User: The target is the archaeal DNA/RNA-binding protein AlbA.

Target sequence: MLMEETSEPHGQEQTKKSETVVHIGNDPVMQSAVDVLSTIGNTKKVIIRSKGNSIPNAVAVANIITEKMLKGNSKVEKITLDTDAAAGIGRMTSTIEIILIKC

Starting binder: SRRLRIEFDPSGVKSLNLMPAIVDILAIVLEYIEGGKDERIKRSVVRRLKRLRARYAGMRDPEIVAVVQHAIRAVENN

Predicted starting complex, target first:
């Protein structure tokens, strides 16, 4: 949708209720996993994003959710690993997006 | 362009090894990206991915073999 006046066609509950992004940085993996668990408990879907050296943490968090905390009641919908040309020549920044759904 | 994009679509994958395999694949592929994507590192990364593929073939997990093969193709074609 390109029109900003309807960028939120279903009201203002968007990021927390229908589709919430959780950024994973360098916090302890279990702390981040608890945050994701809390978020996905309020929605059916969470998008985990991270960059560069935090990507292993994001994968570990997703693994903890699907294999431990919500085993049998969650699954990975999609994983995208992408490179992004950062400012400066020869600098590539990796990004990851992991989409988890509660089921 | 030297963009590397790998999408894993786990729909239909029933193996319990999916997330462990994704962890292993990403550890290997990220070394390639962070190493500047030169040909020496590319060959090493492909060799490591082929070793991972063989490990899952030895475990008789064809779903994960296919997932690893997808990653190999993405690196080889980049």
């Amino acid at each position: 949708m390109l029109m900003e006046e309807t960028s939120e066609p279903h009201g203002q509950e968007q990021t927390k209720k229908s589709e919430t992004v959780v950024h994973i940085g360098n916090d302890p993996v279990m702390q981040s996993a608890v945050d994701v668990l809390s978020t996905i408990g309020n929605t059916k879907k969470v998008i985990i994003r991270s960059k560069g050296n935090s990507i292993p943490n994001a994968v570990a968090v997703a693994n903890i959710i699907t294999e431990k905390m919500l085993k049998g009641n969650s699954k990975v919908e999609k994983i995208t690993l992408d490179t992004d040309a950062a400012a400066g020549i020869g600098r590539m920044t990796s990004t990851i997006e992991i989409i988890l759904i509660k089921c | 362009s030297r963009r590397l994009r790998i999408e894993f679509d786990p729909s239909g994958v029933k193996s319990l090894n999916l997330m462990p395999a994704i962890v292993d694949i990403l550890a290997i592929v990220l070394e390639y990206i962070e190493g500047g994507k030169d040909e020496r590192i590319k060959r090493s990364v492909v060799r490591r991915l082929k070793r991972l593929r063989a490990r899952y073939a030895g475990m008789r997990d064809p779903e994960i073999v296919a997932v690893v093969q997808h990653a190999i193709r993405a690196v080889e074609n980049n």

Every structure and binding outcome here comes from computation, not from experiment.

What does Ile22Thr do to the binder?

Expert: The modelled interface deteriorates sharply against the starting design, our reference. Ile22, in the binder's first helix, rests against target Ile79, while the mutant has no reliable predicted placement. A smaller, polar side chain probably suits that hydrophobic spot poorly.

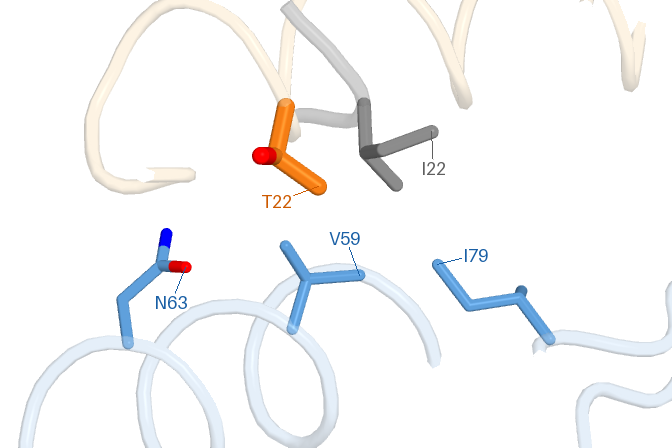
Ile22Thr, with the old side chain in gray, the new one in orange, and target Val59, Asn63 and Ile79 in blue. Dashes in these pictures mark polar contacts in a single prediction; the discussion ignores those that don't recur across predictions.

User: What about Ile6Phe?

Expert: This mutant is predicted to bind far more weakly. Ile6, in the binder's first strand, pairs its backbone with target Leu81. With phenylalanine the complex is uncertain, perhaps because the bulky ring disturbs the strand's position.

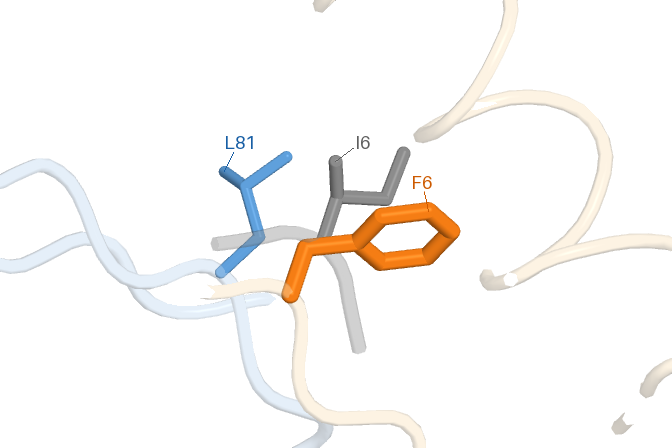
Ile6Phe beside target Leu81.

User: And Arg5Met?

Expert: Predicted binding is much weaker. Arg5, just before the binder's strand, lies against target Thr80 and Asp82 and forms a salt bridge with the latter. Methionine lacks that charge, which may be why no dependable pose emerges.

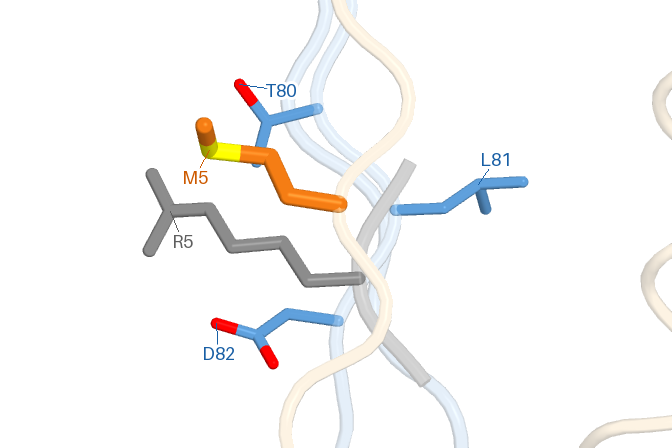
Arg5Met near target Thr80, Leu81 and Asp82.

User: How does Leu4Ala + Glu7His fare?

Expert: The modelled interface deteriorates greatly. The backbone of binder Leu4 hydrogen-bonds to target Thr83, while binder Glu7 meets target Thr80 and forms a salt bridge with Lys78. The mutant cannot be placed reliably, and neither change can be blamed alone.

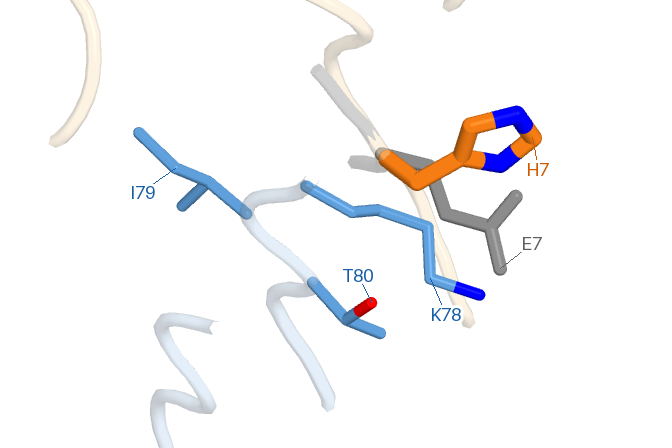
Glu7His near target Lys78, Ile79 and Thr80.

User: What happens with Leu16Pro + Leu30Ser?

Expert: The modelled interface improves greatly, and this mutant becomes the reference. Binder loop residue 16, previously without steady contact, now grazes target Glu67. In the binder's helix, Leu30 leaned on target Ile55, whereas Ser30 lightly touches Thr83, Met92 and Ser94.

Binder Arg2, Phe8 and Pro10 gain packing against target Ala85, Leu81 and Lys78, respectively, though binder Leu4 loses a hydrogen bond to Thr83. A stiffer loop or a smaller helix side chain may let the binder settle differently, but their effects are not separated.

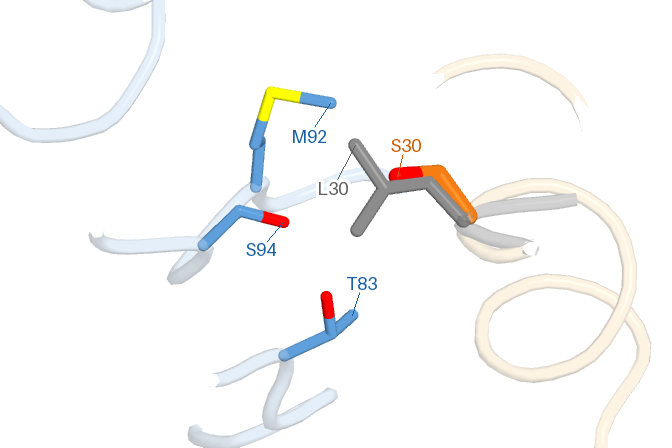
Leu30Ser near target Thr83, Met92 and Ser94, with the old binder overlaid on the new pose.

User: What about Leu4Tyr + Ser11Trp?

Expert: It is predicted to bind much more weakly. In the reference, binder Leu4 pairs its backbone with target Thr83, and binder Ser11 brushes target Lys75, Val76 and Glu77. Large rings in these loops may be hard to accommodate, but the mutant's pose is too uncertain to tell.

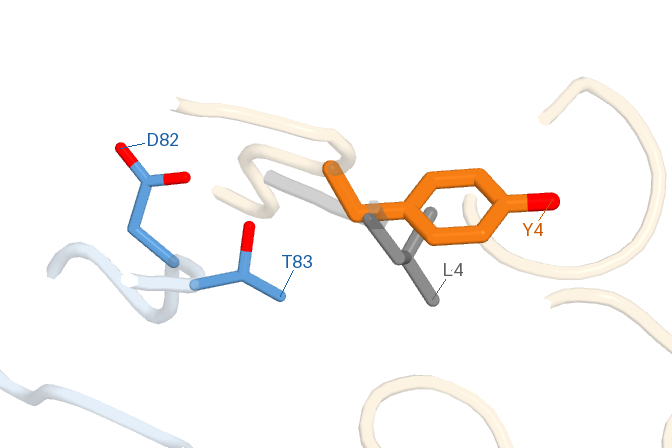
Leu4Tyr beside target Asp82 and Thr83.

User: And Pro10Ile?

Expert: The modelled interface deteriorates. At this binder loop position, both side chains sit against target Val76, Glu77, Lys78 and Ile79, so the contacts do not explain the decline.

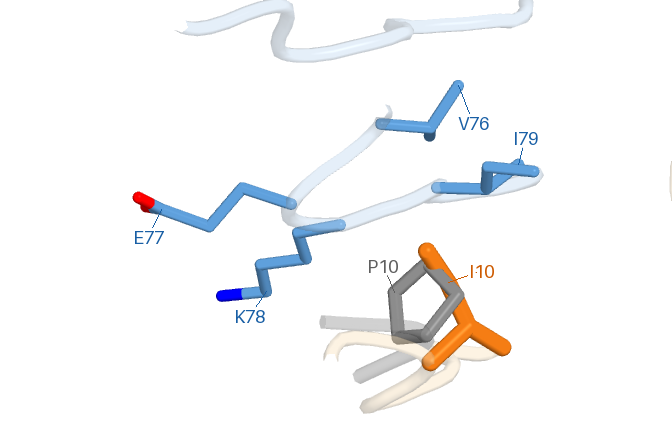
Pro10Ile with target Val76, Glu77, Lys78 and Ile79.

User: What does Arg5Lys + Ser11Phe do?

Expert: Much weaker binding is predicted. Binder Lys5 still meets target Thr80 and Asp82 but loses the salt bridge, despite keeping a positive charge. Binder Phe11 replaces serine's light contacts with packing against target Lys75. Binder Arg2 also loses its hold on target Ala85, and Arg3 its packing against target Asp84. Either change could be loosening this end of the binder.

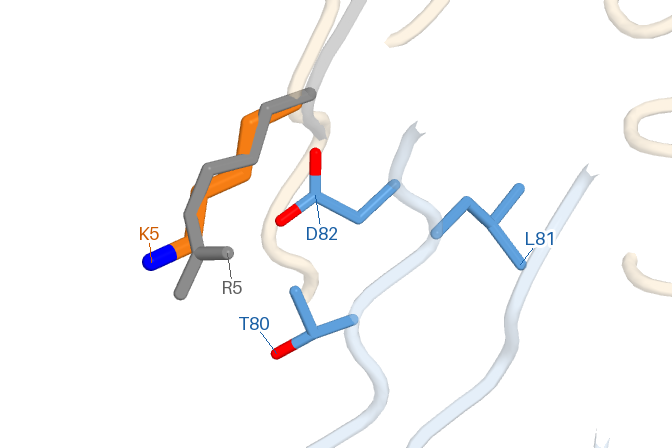
Arg5Lys near target Thr80, Leu81 and Asp82.

User: How about Arg3Val?

Expert: Predicted binding is essentially unchanged, and the reference stays. Binder loop residue 3 trades a salt bridge with target Asp82 and packing against Asp84 for a backbone hydrogen bond to Thr83 and packing against Thr83 and Met92. Binder Arg2 leaves target Ala85 and takes over the Asp82 salt bridge, which plausibly compensates.

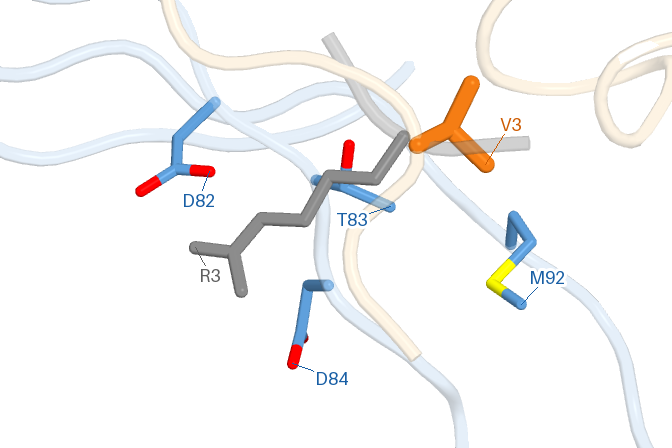
Arg3Val with target Asp82, Thr83, Asp84 and Met92.

User: What comes of Glu7Ser + Phe8Glu?

Expert: The modelled interface deteriorates severely, leaving no trustworthy pose. Binder Glu7 had formed a salt bridge with target Lys78, and binder Phe8 had covered target Ile79 and Leu81. Removing a charge pair and putting a carboxylate by hydrophobic residues could both contribute.

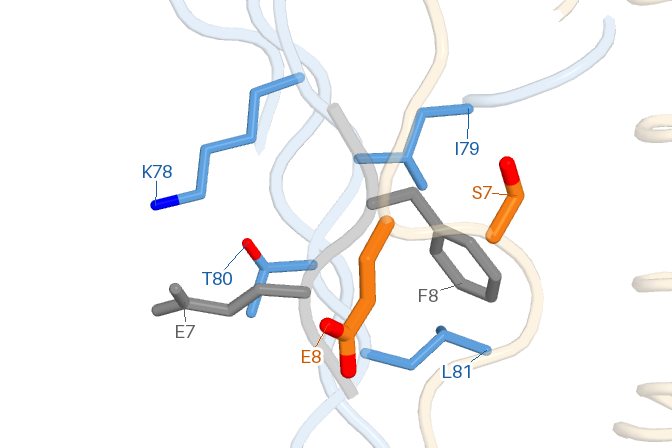
Glu7Ser + Phe8Glu near target Lys78, Ile79, Thr80 and Leu81.

User: And Phe8Val?

Expert: This mutant is expected to bind far more weakly. Binder Val8 keeps the backbone pairing with target Ile79 but loses the ring's packing against Ile79 and Leu81, and binder Pro10 also comes off Ile79. Valine is hydrophobic and suits strands, but it seems too short to cover this patch.

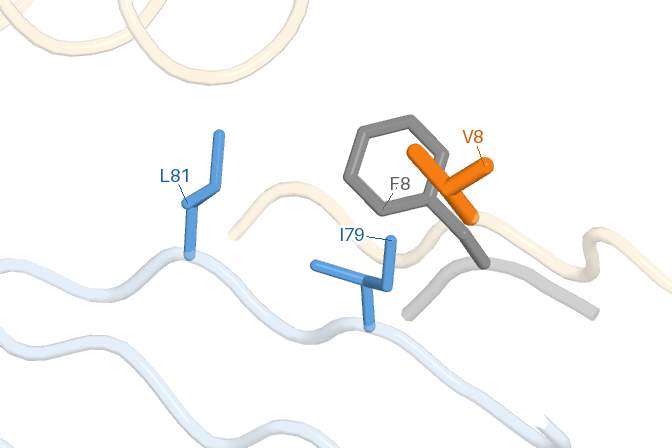
Phe8Val beside target Ile79 and Leu81.

User: What about Arg2Tyr + Arg3Asn?

Expert: The modelled interface deteriorates. Binder Arg2 had backbone pairing and packing with target Ala85, whereas Tyr2 only skims target Thr83, Asp84 and Ala85. Binder Asn3 still meets target Asp84 but lacks the Asp82 salt bridge. Unlike in Arg3Val, no arginine remains at position 2 to take over, which may matter.

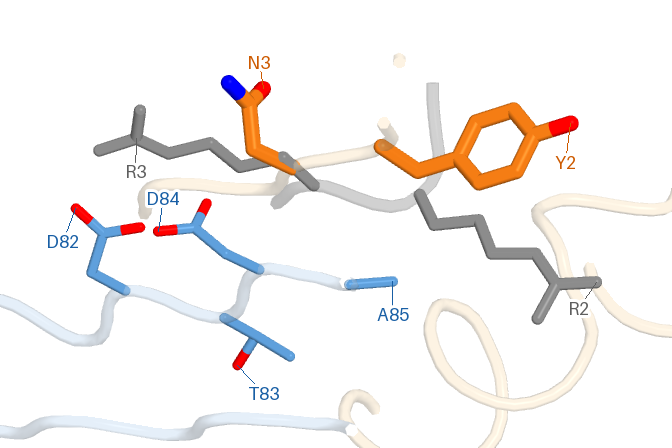
Arg2Tyr + Arg3Asn with target Asp82, Thr83, Asp84 and Ala85.

User: How does Phe8Leu + Val13Ser do?

Expert: Predicted binding weakens greatly. Binder Leu8 keeps its backbone bond to target Ile79 but loses the packing against Ile79 and Leu81, and binder residue 13 has no steady contact either way. Binder Arg2 and Arg3 also lose contacts with target Ala85 and Asp84. The resemblance to Phe8Val points to the missing ring, though Val13Ser may contribute.

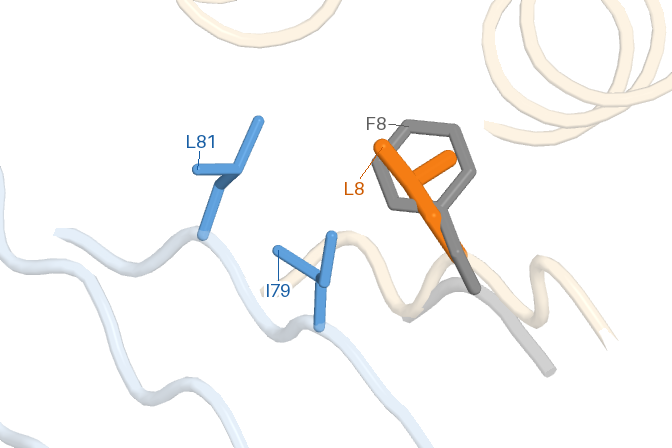
Phe8Leu beside target Ile79 and Leu81.

User: And Asp9Glu?

Expert: It is predicted to bind more weakly. Binder strand residue Asp9 grazes target Glu77, and Glu9 grazes Lys78 as well. Elsewhere, binder Pro10 loses packing against target Lys78, and binder Leu18 and Met19 against target Ile79. The charge is the same, so the extra length may be nudging these residues away.

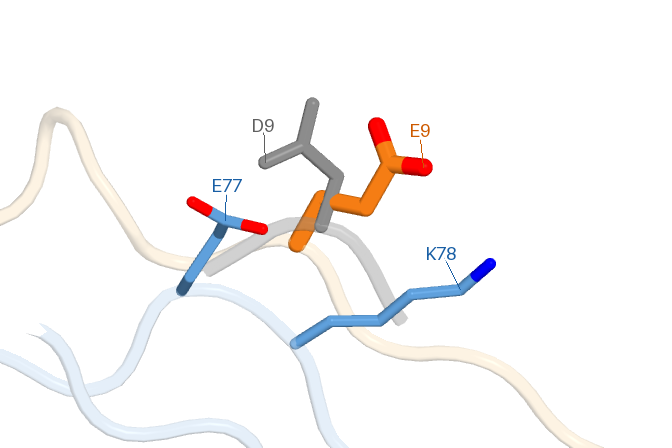
Asp9Glu near target Glu77 and Lys78.

User: What does Pro10Val do?

Expert: The modelled interface improves, making this the reference. Binder Val10 keeps proline's packing against target Val76 through Ile79 and adds backbone pairing with Glu77. Binder Ser11 now pairs with and rests against Glu77 too. Valine has the backbone NH that proline lacks, which may extend the pairing. Isoleucine has it too and fared worse, so size probably also matters.

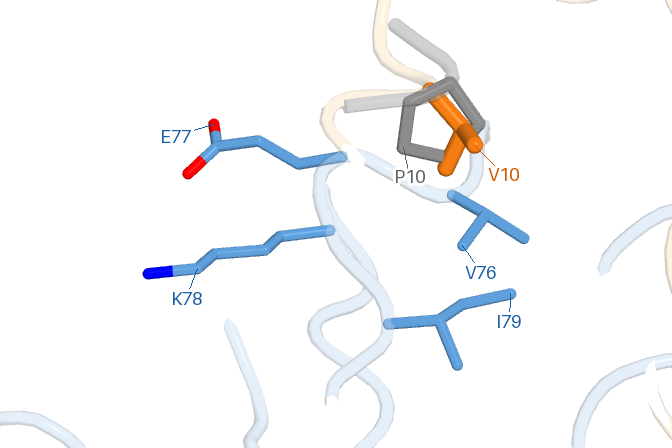
Pro10Val with target Val76, Glu77, Lys78 and Ile79.

User: How about Lys37Phe?

Expert: This mutant is predicted to bind more tightly and becomes the reference. In a binder loop, Lys37 made no steady contact, whereas Phe37 lies against target Thr83 and Met92, whose nonpolar groups plausibly suit a ring. Binder Arg3 and Leu4 gain contacts with target Thr83, and binder Leu26 with target Ile96. These gains apparently outweigh some packing lost by binder Phe8, Val10 and Leu18.

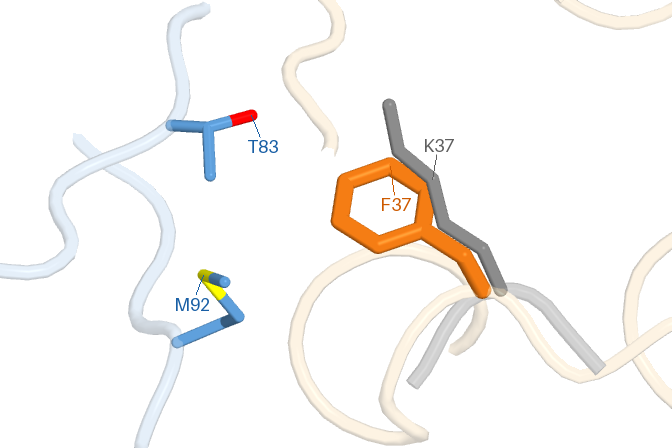
Lys37Phe near target Thr83 and Met92, with the old binder overlaid on the new pose.

User: What happens with Val23Gly + Leu26Ser?

Expert: The modelled interface improves, and both changes join the reference. In the binder's helix, Gly23 only brushes target Val59, where valine had packed, and Ser26 keeps target Leu81 but loses Ile96. Binder Val29 and Ile33 also come off Leu81. However, binder Phe8, Val10 and Leu18 regain packing against target Leu81, Lys78 and Val76, respectively. Less bulk may let these residues seat better, though neither change is tested alone.

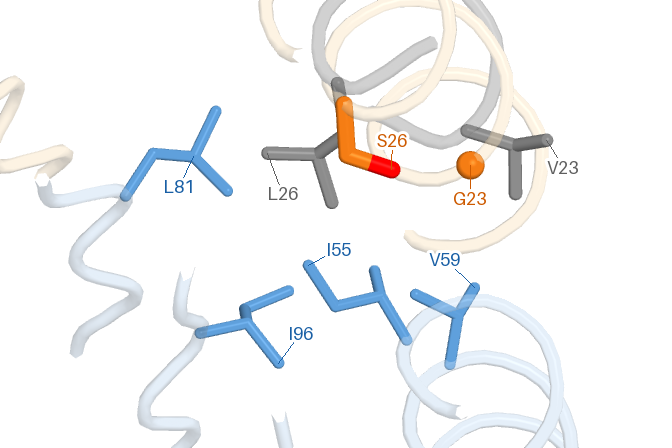
Val23Gly + Leu26Ser with target Ile55, Val59, Leu81 and Ile96.

User: And Glu7Asp?

Expert: The modelled interface holds about level, so the reference keeps Glu7. Binder Asp7 preserves the salt bridge with target Lys78, adding packing there and a hydrogen bond to Thr80. Either acidic side chain seems to serve.

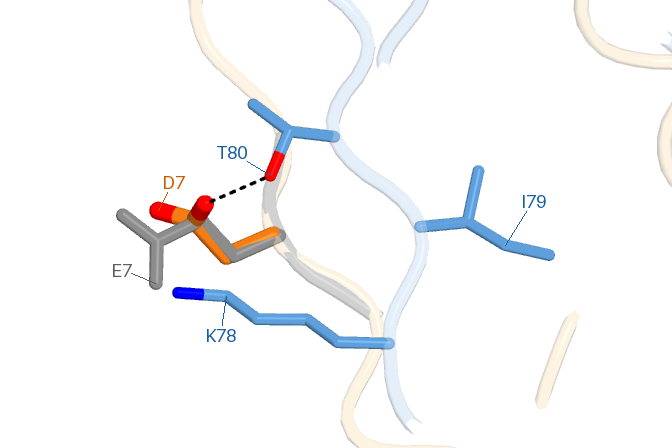
Glu7Asp near target Lys78, Ile79 and Thr80.

User: Which design is best overall?

Expert: It is the one carrying Pro10Val + Leu16Pro + Val23Gly + Leu26Ser + Leu30Ser + Lys37Phe. Its interface is modelled with confidence, and it is predicted to bind far more tightly than the start.

Final binder: SRRLRIEFDVSGVKSPNLMPAIGDISAIVSEYIEGGFDERIKRSVVRRLKRLRARYAGMRDPEIVAVVQHAIRAVENN

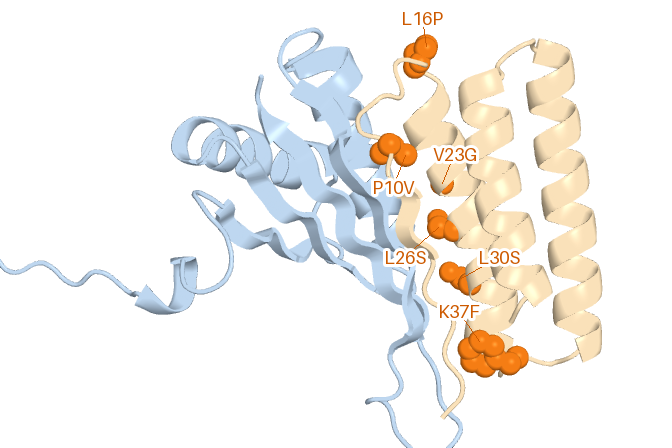
The final complex, with the target in pale blue, the binder in pale orange, and side chains that differ from the start as orange spheres.

User: What does this target want from a binder?

Expert: The predictions favor a binder whose backbone pairs with the target strand from Glu77 to Thr83, here through binder residues 4, 6, 8, 10 and 11. Along that stretch, they favor Phe8 over target Ile79 and Leu81, valine rather than proline or isoleucine at 10, an acidic residue at 7 facing target Lys78, and Arg5 plus a nearby arginine facing target Asp82.

On the binder's helix, hydrophobic Leu18, Met19 and Ile22 cover the patch around target Val59, Val76 and Ile79. Small residues are favored at binder positions 23, 26 and 30, and proline at 16, though each was tested only in a pair. Binder Ser30 and Glu34 hydrogen-bond to target Ser94, while binder Ile33 and Phe37 cover target Thr83, with the ring also reaching Met92.

The predictions argue against shrinking the binder's Phe8, replacing Arg5, lengthening Asp9, or putting phenylalanine at 6 or threonine at 22.